# Tuning an antibody against a VOC domain-containing protein

Target, a VOC domain-containing protein from Bacteroidota: MKEITKIKETCLYIKDLDAAKDFYHGKLGLGIIHHEPGKHIFFRAGSSVLLCFNPEDSKAKKSPPPHYAEGNQHFAFEVEQKDYDAVKAQIASLGIKIIDQLVWKSGQESFYFNDPEGNVLEFVPIGVWD

Starting antibody Fv, numbered sequentially along its heavy (H:) and light (L:) chains: VH: EVQLVESGGGLVQPKGSLKLSCAASGFTFSGFSMNWVRQAPGKGLEWVARIQREIADYVTYYADSVKDRFTISRDDSQSMLYLQMNNLKTEDTAMYYCVRGDFQYWGQGTSVTVSS VL: DIQMTQSPASLSASVGETVTITCRASGNIEIFLAWFQQKQGKSPQLLVYNANNLDDGVPSRFSGSGSGTQYSLKINSLQPEDFGSYYCQHSTPTTTTFGGGTKLEIK

Predicted starting complex, target first:
Amino acid sequence: MKEITKIKETCLYIKDLDAAKDFYHGKLGLGIIHHEPGKHIFFRAGSSVLLCFNPEDSKAKKSPPPHYAEGNQHFAFEVEQKDYDAVKAQIASLGIKIIDQLVWKSGQESFYFNDPEGNVLEFVPIGVWD
Amino acid sequence: EVQLVESGGGLVQPKGSLKLSCAASGFTFSGFSMNWVRQAPGKGLEWVARIQREIADYVTYYADSVKDRFTISRDDSQSMLYLQMNNLKTEDTAMYYCVRGDFQYWGQGTSVTVSS
Amino acid sequence: DIQMTQSPASLSASVGETVTITCRASGNIEIFLAWFQQKQGKSPQLLVYNANNLDDGVPSRFSGSGSGTQYSLKINSLQPEDFGSYYCQHSTPTTTTFGGGTKLEIK
């Protein structure tokens, strides 16, 4: 299917949505698209969206089709190469521990960190996987 | 509980070889780069080698002092880190530590003595 | 090729004193500096990451500071369990460098 251009939505299942708001909006600066306290909060990540759901609320819904997961998930934010070093320094200055770093075959670097519930996040510069 | 347990140290003659092992538990081993760090008796800490994860093709990095003599490797299915040490020199005498990529967890170390 | 110069190499102090250990990098390492404590006969333990963040369980009498090329570890109201060796450390994805260490001895 050549018409597919990207994954538009990424979902997380978050028990403490207030902590997610403080982290994704407060620390990472993602804009809030929609917020229903106790149920879900949606964030803007460039041209894509991050959808955070309370898992008990989401799995109990009848419409739209329910979805649910447990455990730690992983995704990466993409940034321009010229911004990568500044983003990494900013993440560190917020007191967030960098839990791993890699050098890809392209010679580009990426780094990993956790959200409040232990999901594994990453920043990669444009060009990795190209 | 995160644990790193090294083994395989001992007494070896110069130009000899030795293989160190590190058994990891209490965390997802395959999710971290891994390091060896050594400490000669009465001296400071010296980084030796790093191995990246599978997604980065297990690329390795070495300190100049051990390059071409030491080989770091890992077995993610068994949660094991290894250090093959060849052409050993008296300067390689040290306590060798297995260290997780974020340097938060260190093993207890295994002692290597290179002496004639 | 970042080199870490740690000072002093040794330090004698009494319980209750405040001590400061410094670490200088040969180039800008931003805030990617850690401090480790090693008690005699034991493996090193992480104290501080990102220059000024205490690792879990580290007493508040420890504090890290600095940016760029100059960094410090301060220990307020020194306790008997604080004696040992201290190392600063900088890490990139490809290399890691430790300072030469500071041996903190009881006076």

Every structure, and every gain, loss or tie below, is computed rather than measured.

## Trial 1

Problem: With the starting design as the baseline, what does H:S33L/H:D102I do?

Solution: The variant is predicted to bind far worse and cannot be placed reliably. In the baseline, H:S33 (CDR-H1) hydrogen-bonds to target D100, and H:D102 (CDR-H3) rests against target I99. Leucine cannot supply that side-chain bond, a plausible cost, though either mutation could be responsible.

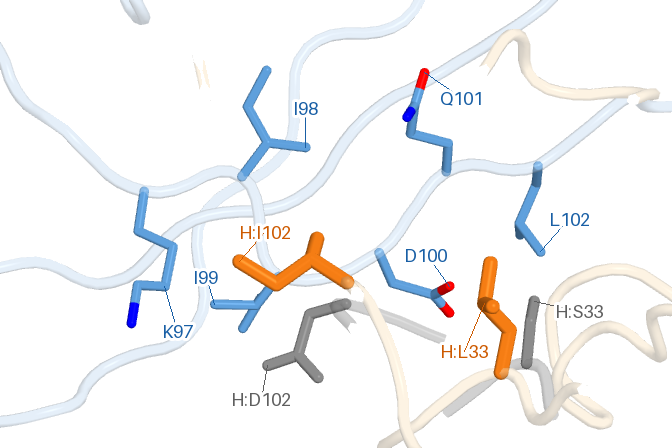
H:S33L/H:D102I overlaid on the earlier pose near target I99 and D100, with old side chains gray, new ones orange and target residues blue. Throughout, dashed lines are the polar contacts of just the one model drawn; the text follows the consensus of the predictions, so the two can differ.

## Trial 2

Problem: How does L:I31L/L:N53S fare?

Solution: Predicted binding is about the same. In CDR-L1, leucine keeps target S93 but gives up A92, while the shorter serine in CDR-L2 only grazes G95. L:D55 also loses its salt bridge to K97. The contacts do not explain why these losses cost so little.

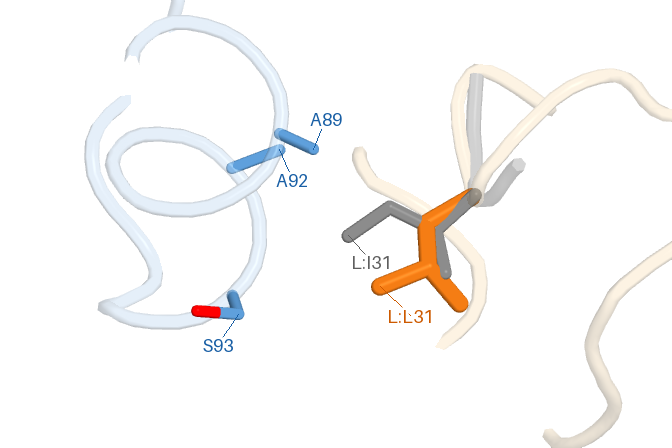
L:I31L beside target A89, A92 and S93.

## Trial 3

Problem: What follows from H:I55D/L:P93Q?

Solution: The modelled interaction gets much weaker, and the pose is uncertain. H:I55 (CDR-H2) lay against target W104 and W129, and L:P93 (CDR-L3) against Q101, V103 and E109. A charge probably suits the tryptophans poorly, and replacing proline may loosen its loop.

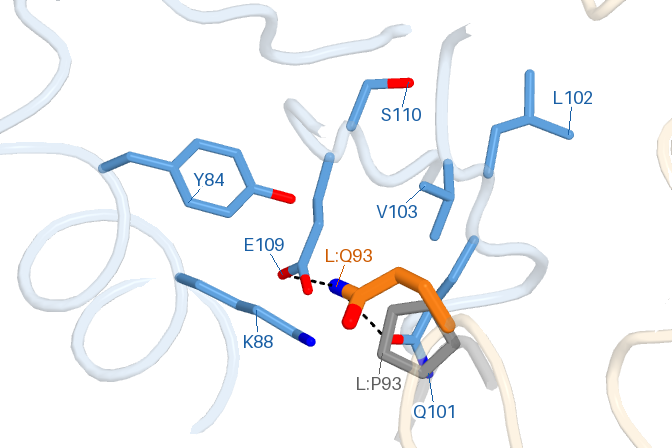
L:P93Q near target Q101, V103 and E109.

## Trial 4

Problem: What is the effect of H:A56F/L:E30D?

Solution: The pair is computed to be unfavorable, with no dependable pose. H:A56 (CDR-H2) sat against target L102, where a phenyl ring may not fit. L:E30 (CDR-L1) only brushed D85 and A89, but its shortening may also matter.

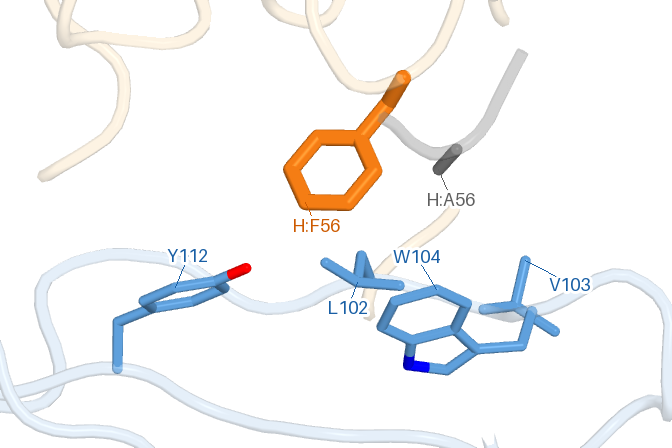
H:A56F near target L102, V103 and W104.

## Trial 5

Problem: Does H:F32V/H:S33T, in CDR-H1, change anything?

Solution: Predicted binding is essentially unchanged. Threonine retains a hydroxyl and the hydrogen bond to target D100. Phenylalanine only skimmed I99 and D100, and valine skims D100 alone.

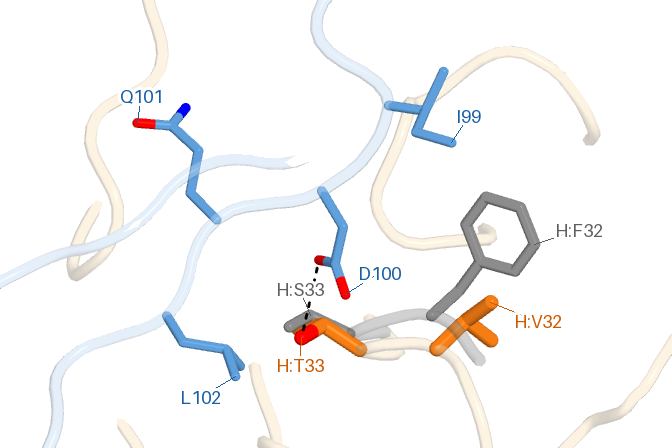
H:F32V/H:S33T beside target I99 and D100.

## Trial 6

Problem: What happens with H:S33T/L:N53S?

Solution: This design is predicted to bind better and becomes the baseline. The bond to target D100 persists, while contact with G95 lightens, so the contacts offer no clear explanation. Both mutations appeared in earlier ties, where their partners may have masked a benefit.

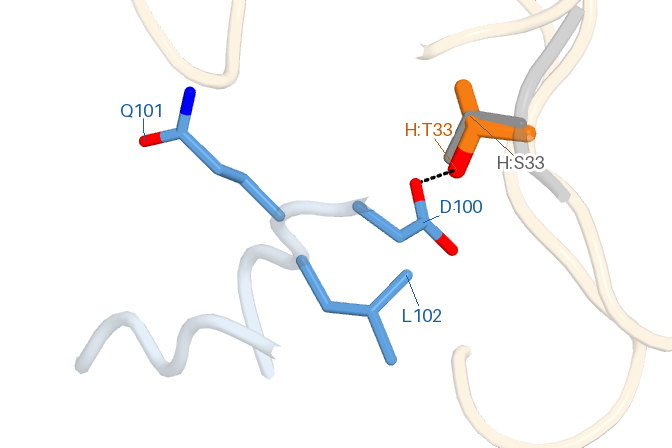
H:S33T beside target D100, Q101 and L102.

## Trial 7

Problem: How does H:T33N/L:S53Y compare?

Solution: It is predicted to bind more weakly. Asparagine keeps the bond to target D100 and adds one to the Q101 backbone. Tyrosine covers S93, L94 and G95, bonding to the backbone of S93 and G95. These gains do not explain the decline, though new hydrogen bonds must repay the cost of displacing water.

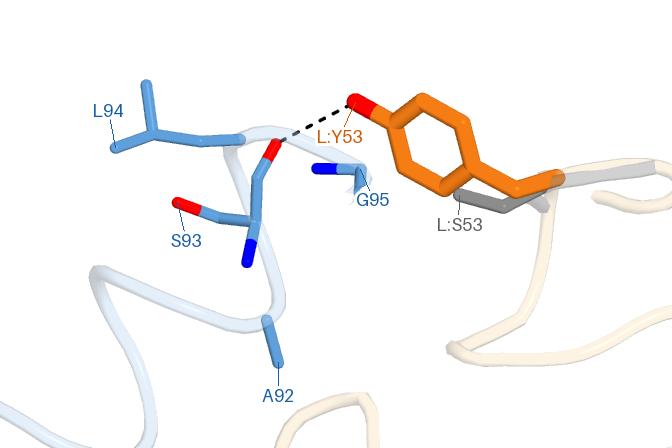
L:S53Y beside target S93, L94 and G95.

## Trial 8

Problem: What comes of H:F32Y/H:A56G?

Solution: The modelled interaction gets weaker. Tyrosine, like phenylalanine, hardly reaches target I99 and D100. Glycine removes the methyl group that met L102, leaving only faint contact with L102 and V103. That loss, or a more flexible loop, may be the cause.

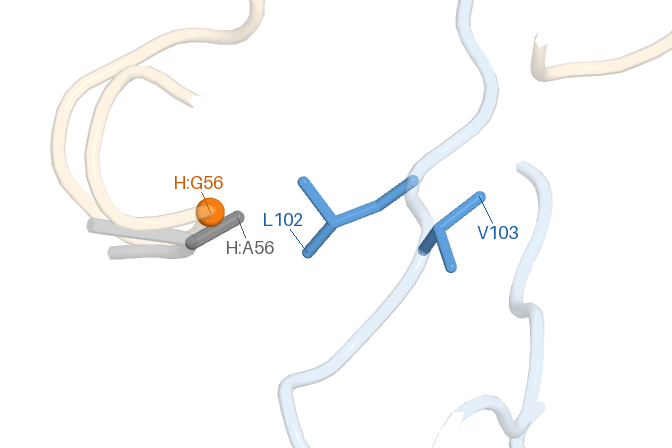
H:A56G near target L102 and V103.

## Trial 9

Problem: Where does H:R53G/L:D55Q lead?

Solution: The variant is predicted to bind far worse, with no trustworthy pose. H:R53 (CDR-H2) formed a salt bridge with target D100 and both touched and hydrogen-bonded to Y112. L:D55 (CDR-L2) paired with K97. Both charges disappear, along with the arginine's bulk, and their effects cannot be separated.

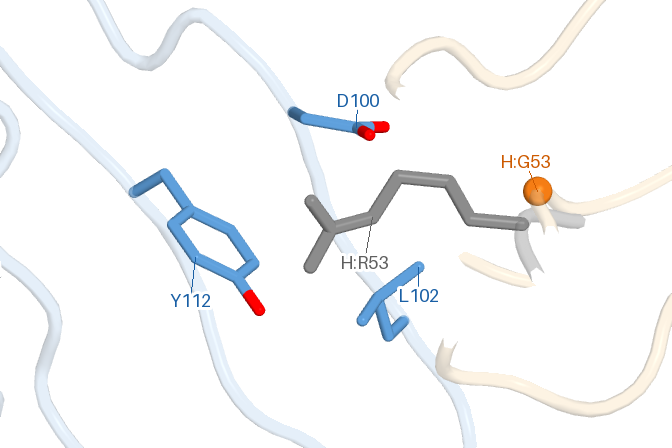
H:R53G near target D100, L102 and Y112.

## Trial 10

Problem: What about H:R53M/H:D102Q?

Solution: The pair is computed to be favorable and becomes the baseline. Methionine trades the arginine's contacts for nonpolar contact with target L102, so that salt bridge is dispensable here. Where aspartate met only I99, glutamine lies along I98 through Q101 and hydrogen-bonds to Q101. Removing a negative charge near D100 may also help. H:T33 settles against D100, and L:P93 against L102.

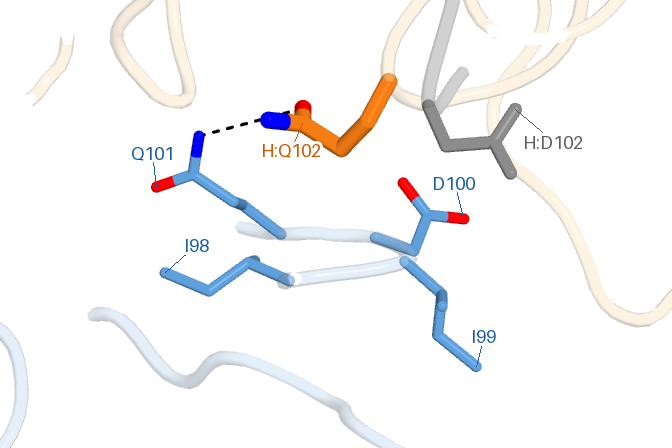
H:D102Q along target I98, I99, D100 and Q101.

## Trial 11

Problem: What does L:Y49W/L:P93N bring?

Solution: Predicted binding is far weaker. Framework residue L:Y49 touched target K97 and hydrogen-bonded to the G95 backbone; tryptophan spans G95 through K97 but loses the bond. Asparagine adds bonds to Q101, E109 and the L102 backbone. Elsewhere, H:T33 loses close packing with D100 and L:F32 with A89, suggesting a disturbed fit.

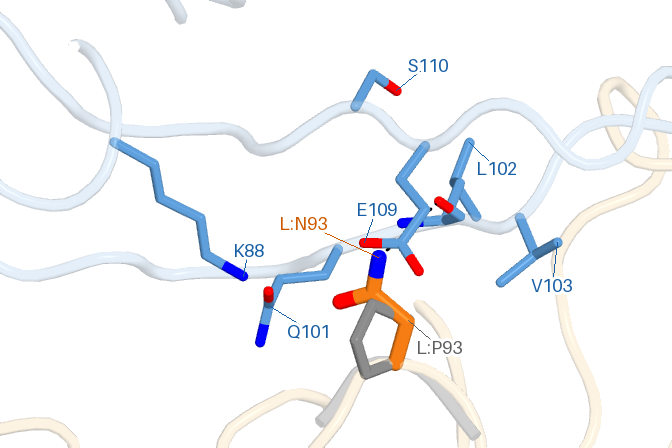
L:P93N near target Q101, L102, V103 and E109.

## Trial 12

Problem: How does the design respond to H:D57I/L:N50H?

Solution: The pair is computed to be strongly unfavorable, leaving the pose in doubt. H:D57 (CDR-H2) only grazes target K105 in this baseline. L:N50 (CDR-L2) hydrogen-bonds to the backbone of A92 and I96, an arrangement that a bulkier histidine may be unable to reproduce.

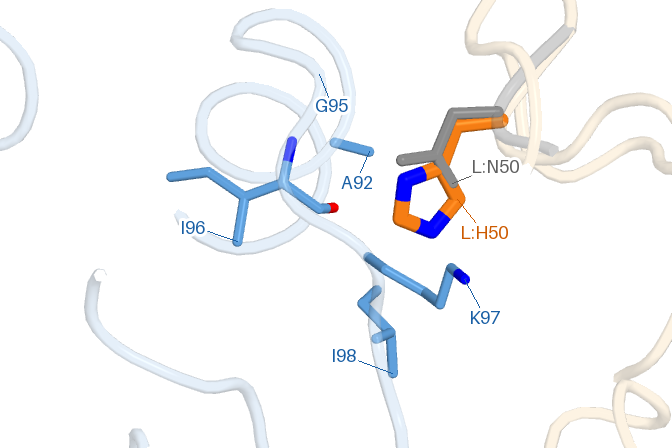
L:N50H overlaid on the earlier pose near target A92 and I96.

## Trial 13

Problem: What results from L:S53N/L:T92V?

Solution: The design is predicted to bind worse. The restored asparagine sits closer against target G95, while valine in CDR-L3, like threonine, scarcely meets Q101. The contacts leave the decline unexplained.

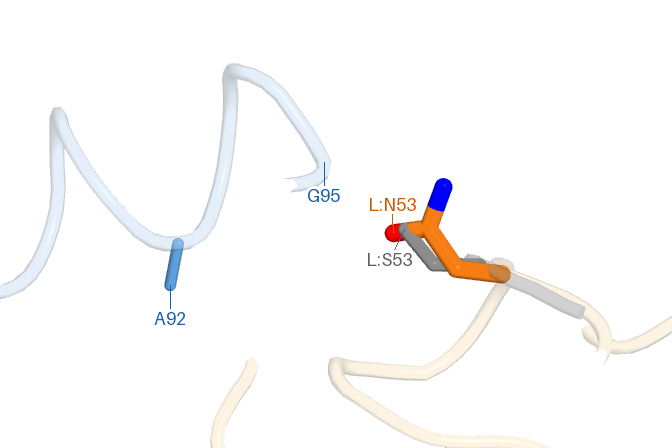
L:S53N near target A92 and G95.

## Trial 14

Problem: How does H:D57L/L:S53T turn out?

Solution: The modelled interaction weakens. Leucine and threonine make firmer contact with target K105 and G95, respectively, but H:T33 loses its packing against D100. Removing a negative charge near K105 may contribute.

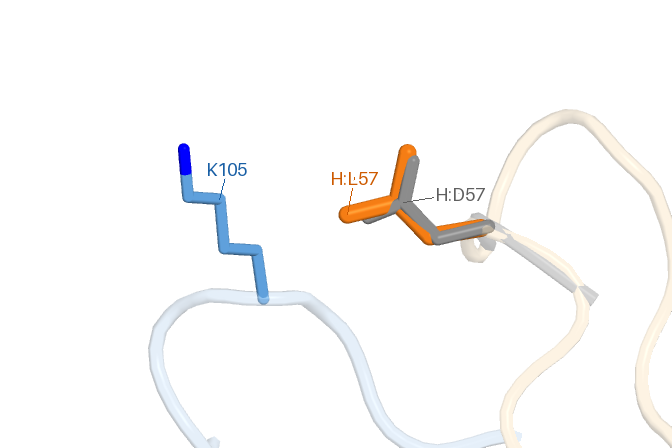
H:D57L beside target K105.

## Trial 15

Problem: What does H:G101A/L:S53F do?

Solution: It is predicted to bind more tightly and is carried forward. In CDR-H3, alanine presses against target D100, which glycine only brushed. Phenylalanine covers S93, L94 and G95, where serine just reached G95, and L:Y49 now rests on G95 too. Either added surface could help. Tyrosine covered the same patch in trial 7, so its hydroxyl or its partner H:T33N may account for the different result.

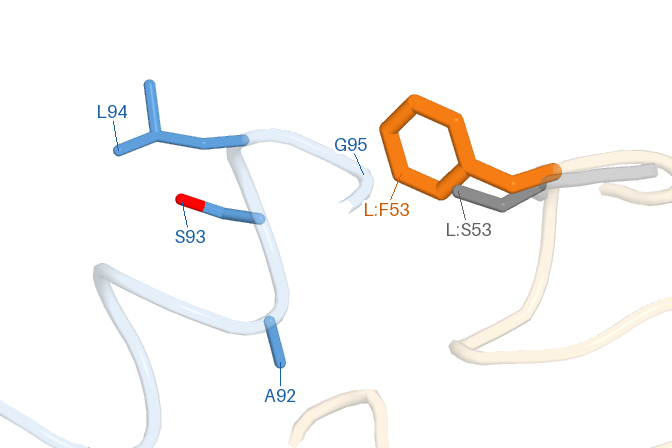
L:S53F beside target S93, L94 and G95.

## What the target wants

The best design comes from trial 15. It carries H:S33T/H:R53M/H:G101A/H:D102Q/L:N53F and is predicted to bind far better than the start, with a confidently modelled interface.

Final sequence: VH: EVQLVESGGGLVQPKGSLKLSCAASGFTFSGFTMNWVRQAPGKGLEWVARIQMEIADYVTYYADSVKDRFTISRDDSQSMLYLQMNNLKTEDTAMYYCVRAQFQYWGQGTSVTVSS VL: DIQMTQSPASLSASVGETVTITCRASGNIEIFLAWFQQKQGKSPQLLVYNANFLDDGVPSRFSGSGSGTQYSLKINSLQPEDFGSYYCQHSTPTTTTFGGGTKLEIK

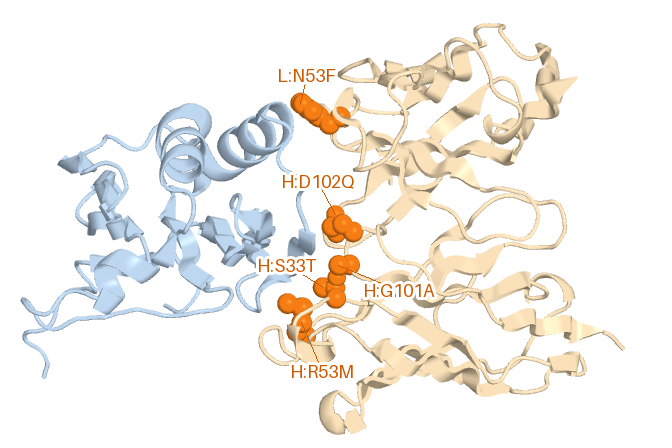
The final complex, with the target pale blue, the binder pale orange and side chains that differ from the start as orange spheres.

Because mutations came in pairs, preferences at single positions are inferences. Along the target strand from I99 to W104, the predictions favor a small hydroxyl side chain at H:33 and alanine at H:101 for D100, with neutral glutamine at H:102 reaching Q101. Nonpolar H:M53 and H:A56 meet L102, H:Q52 bonds to the V103 backbone, H:I55 covers W104 and W129, and L:P93 fits against Q101, L102 and E109.

On the target helix and following loop, the favored design sets L:I31 and aromatic L:F32 against the surface around A92, and L:F53 over S93 through G95. L:N50 and L:Y49 supply backbone hydrogen bonds, while L:D55 and H:Q104 engage K97.

The predictions argue against leucine or asparagine at H:33, a charge at H:55, glycine at H:53, resizing H:A56, making H:D57 hydrophobic, enlarging L:Y49 or L:N50, and replacing L:P93. Overall, they favor closer packing that preserves the hydrogen bonds to D100 and the target backbone.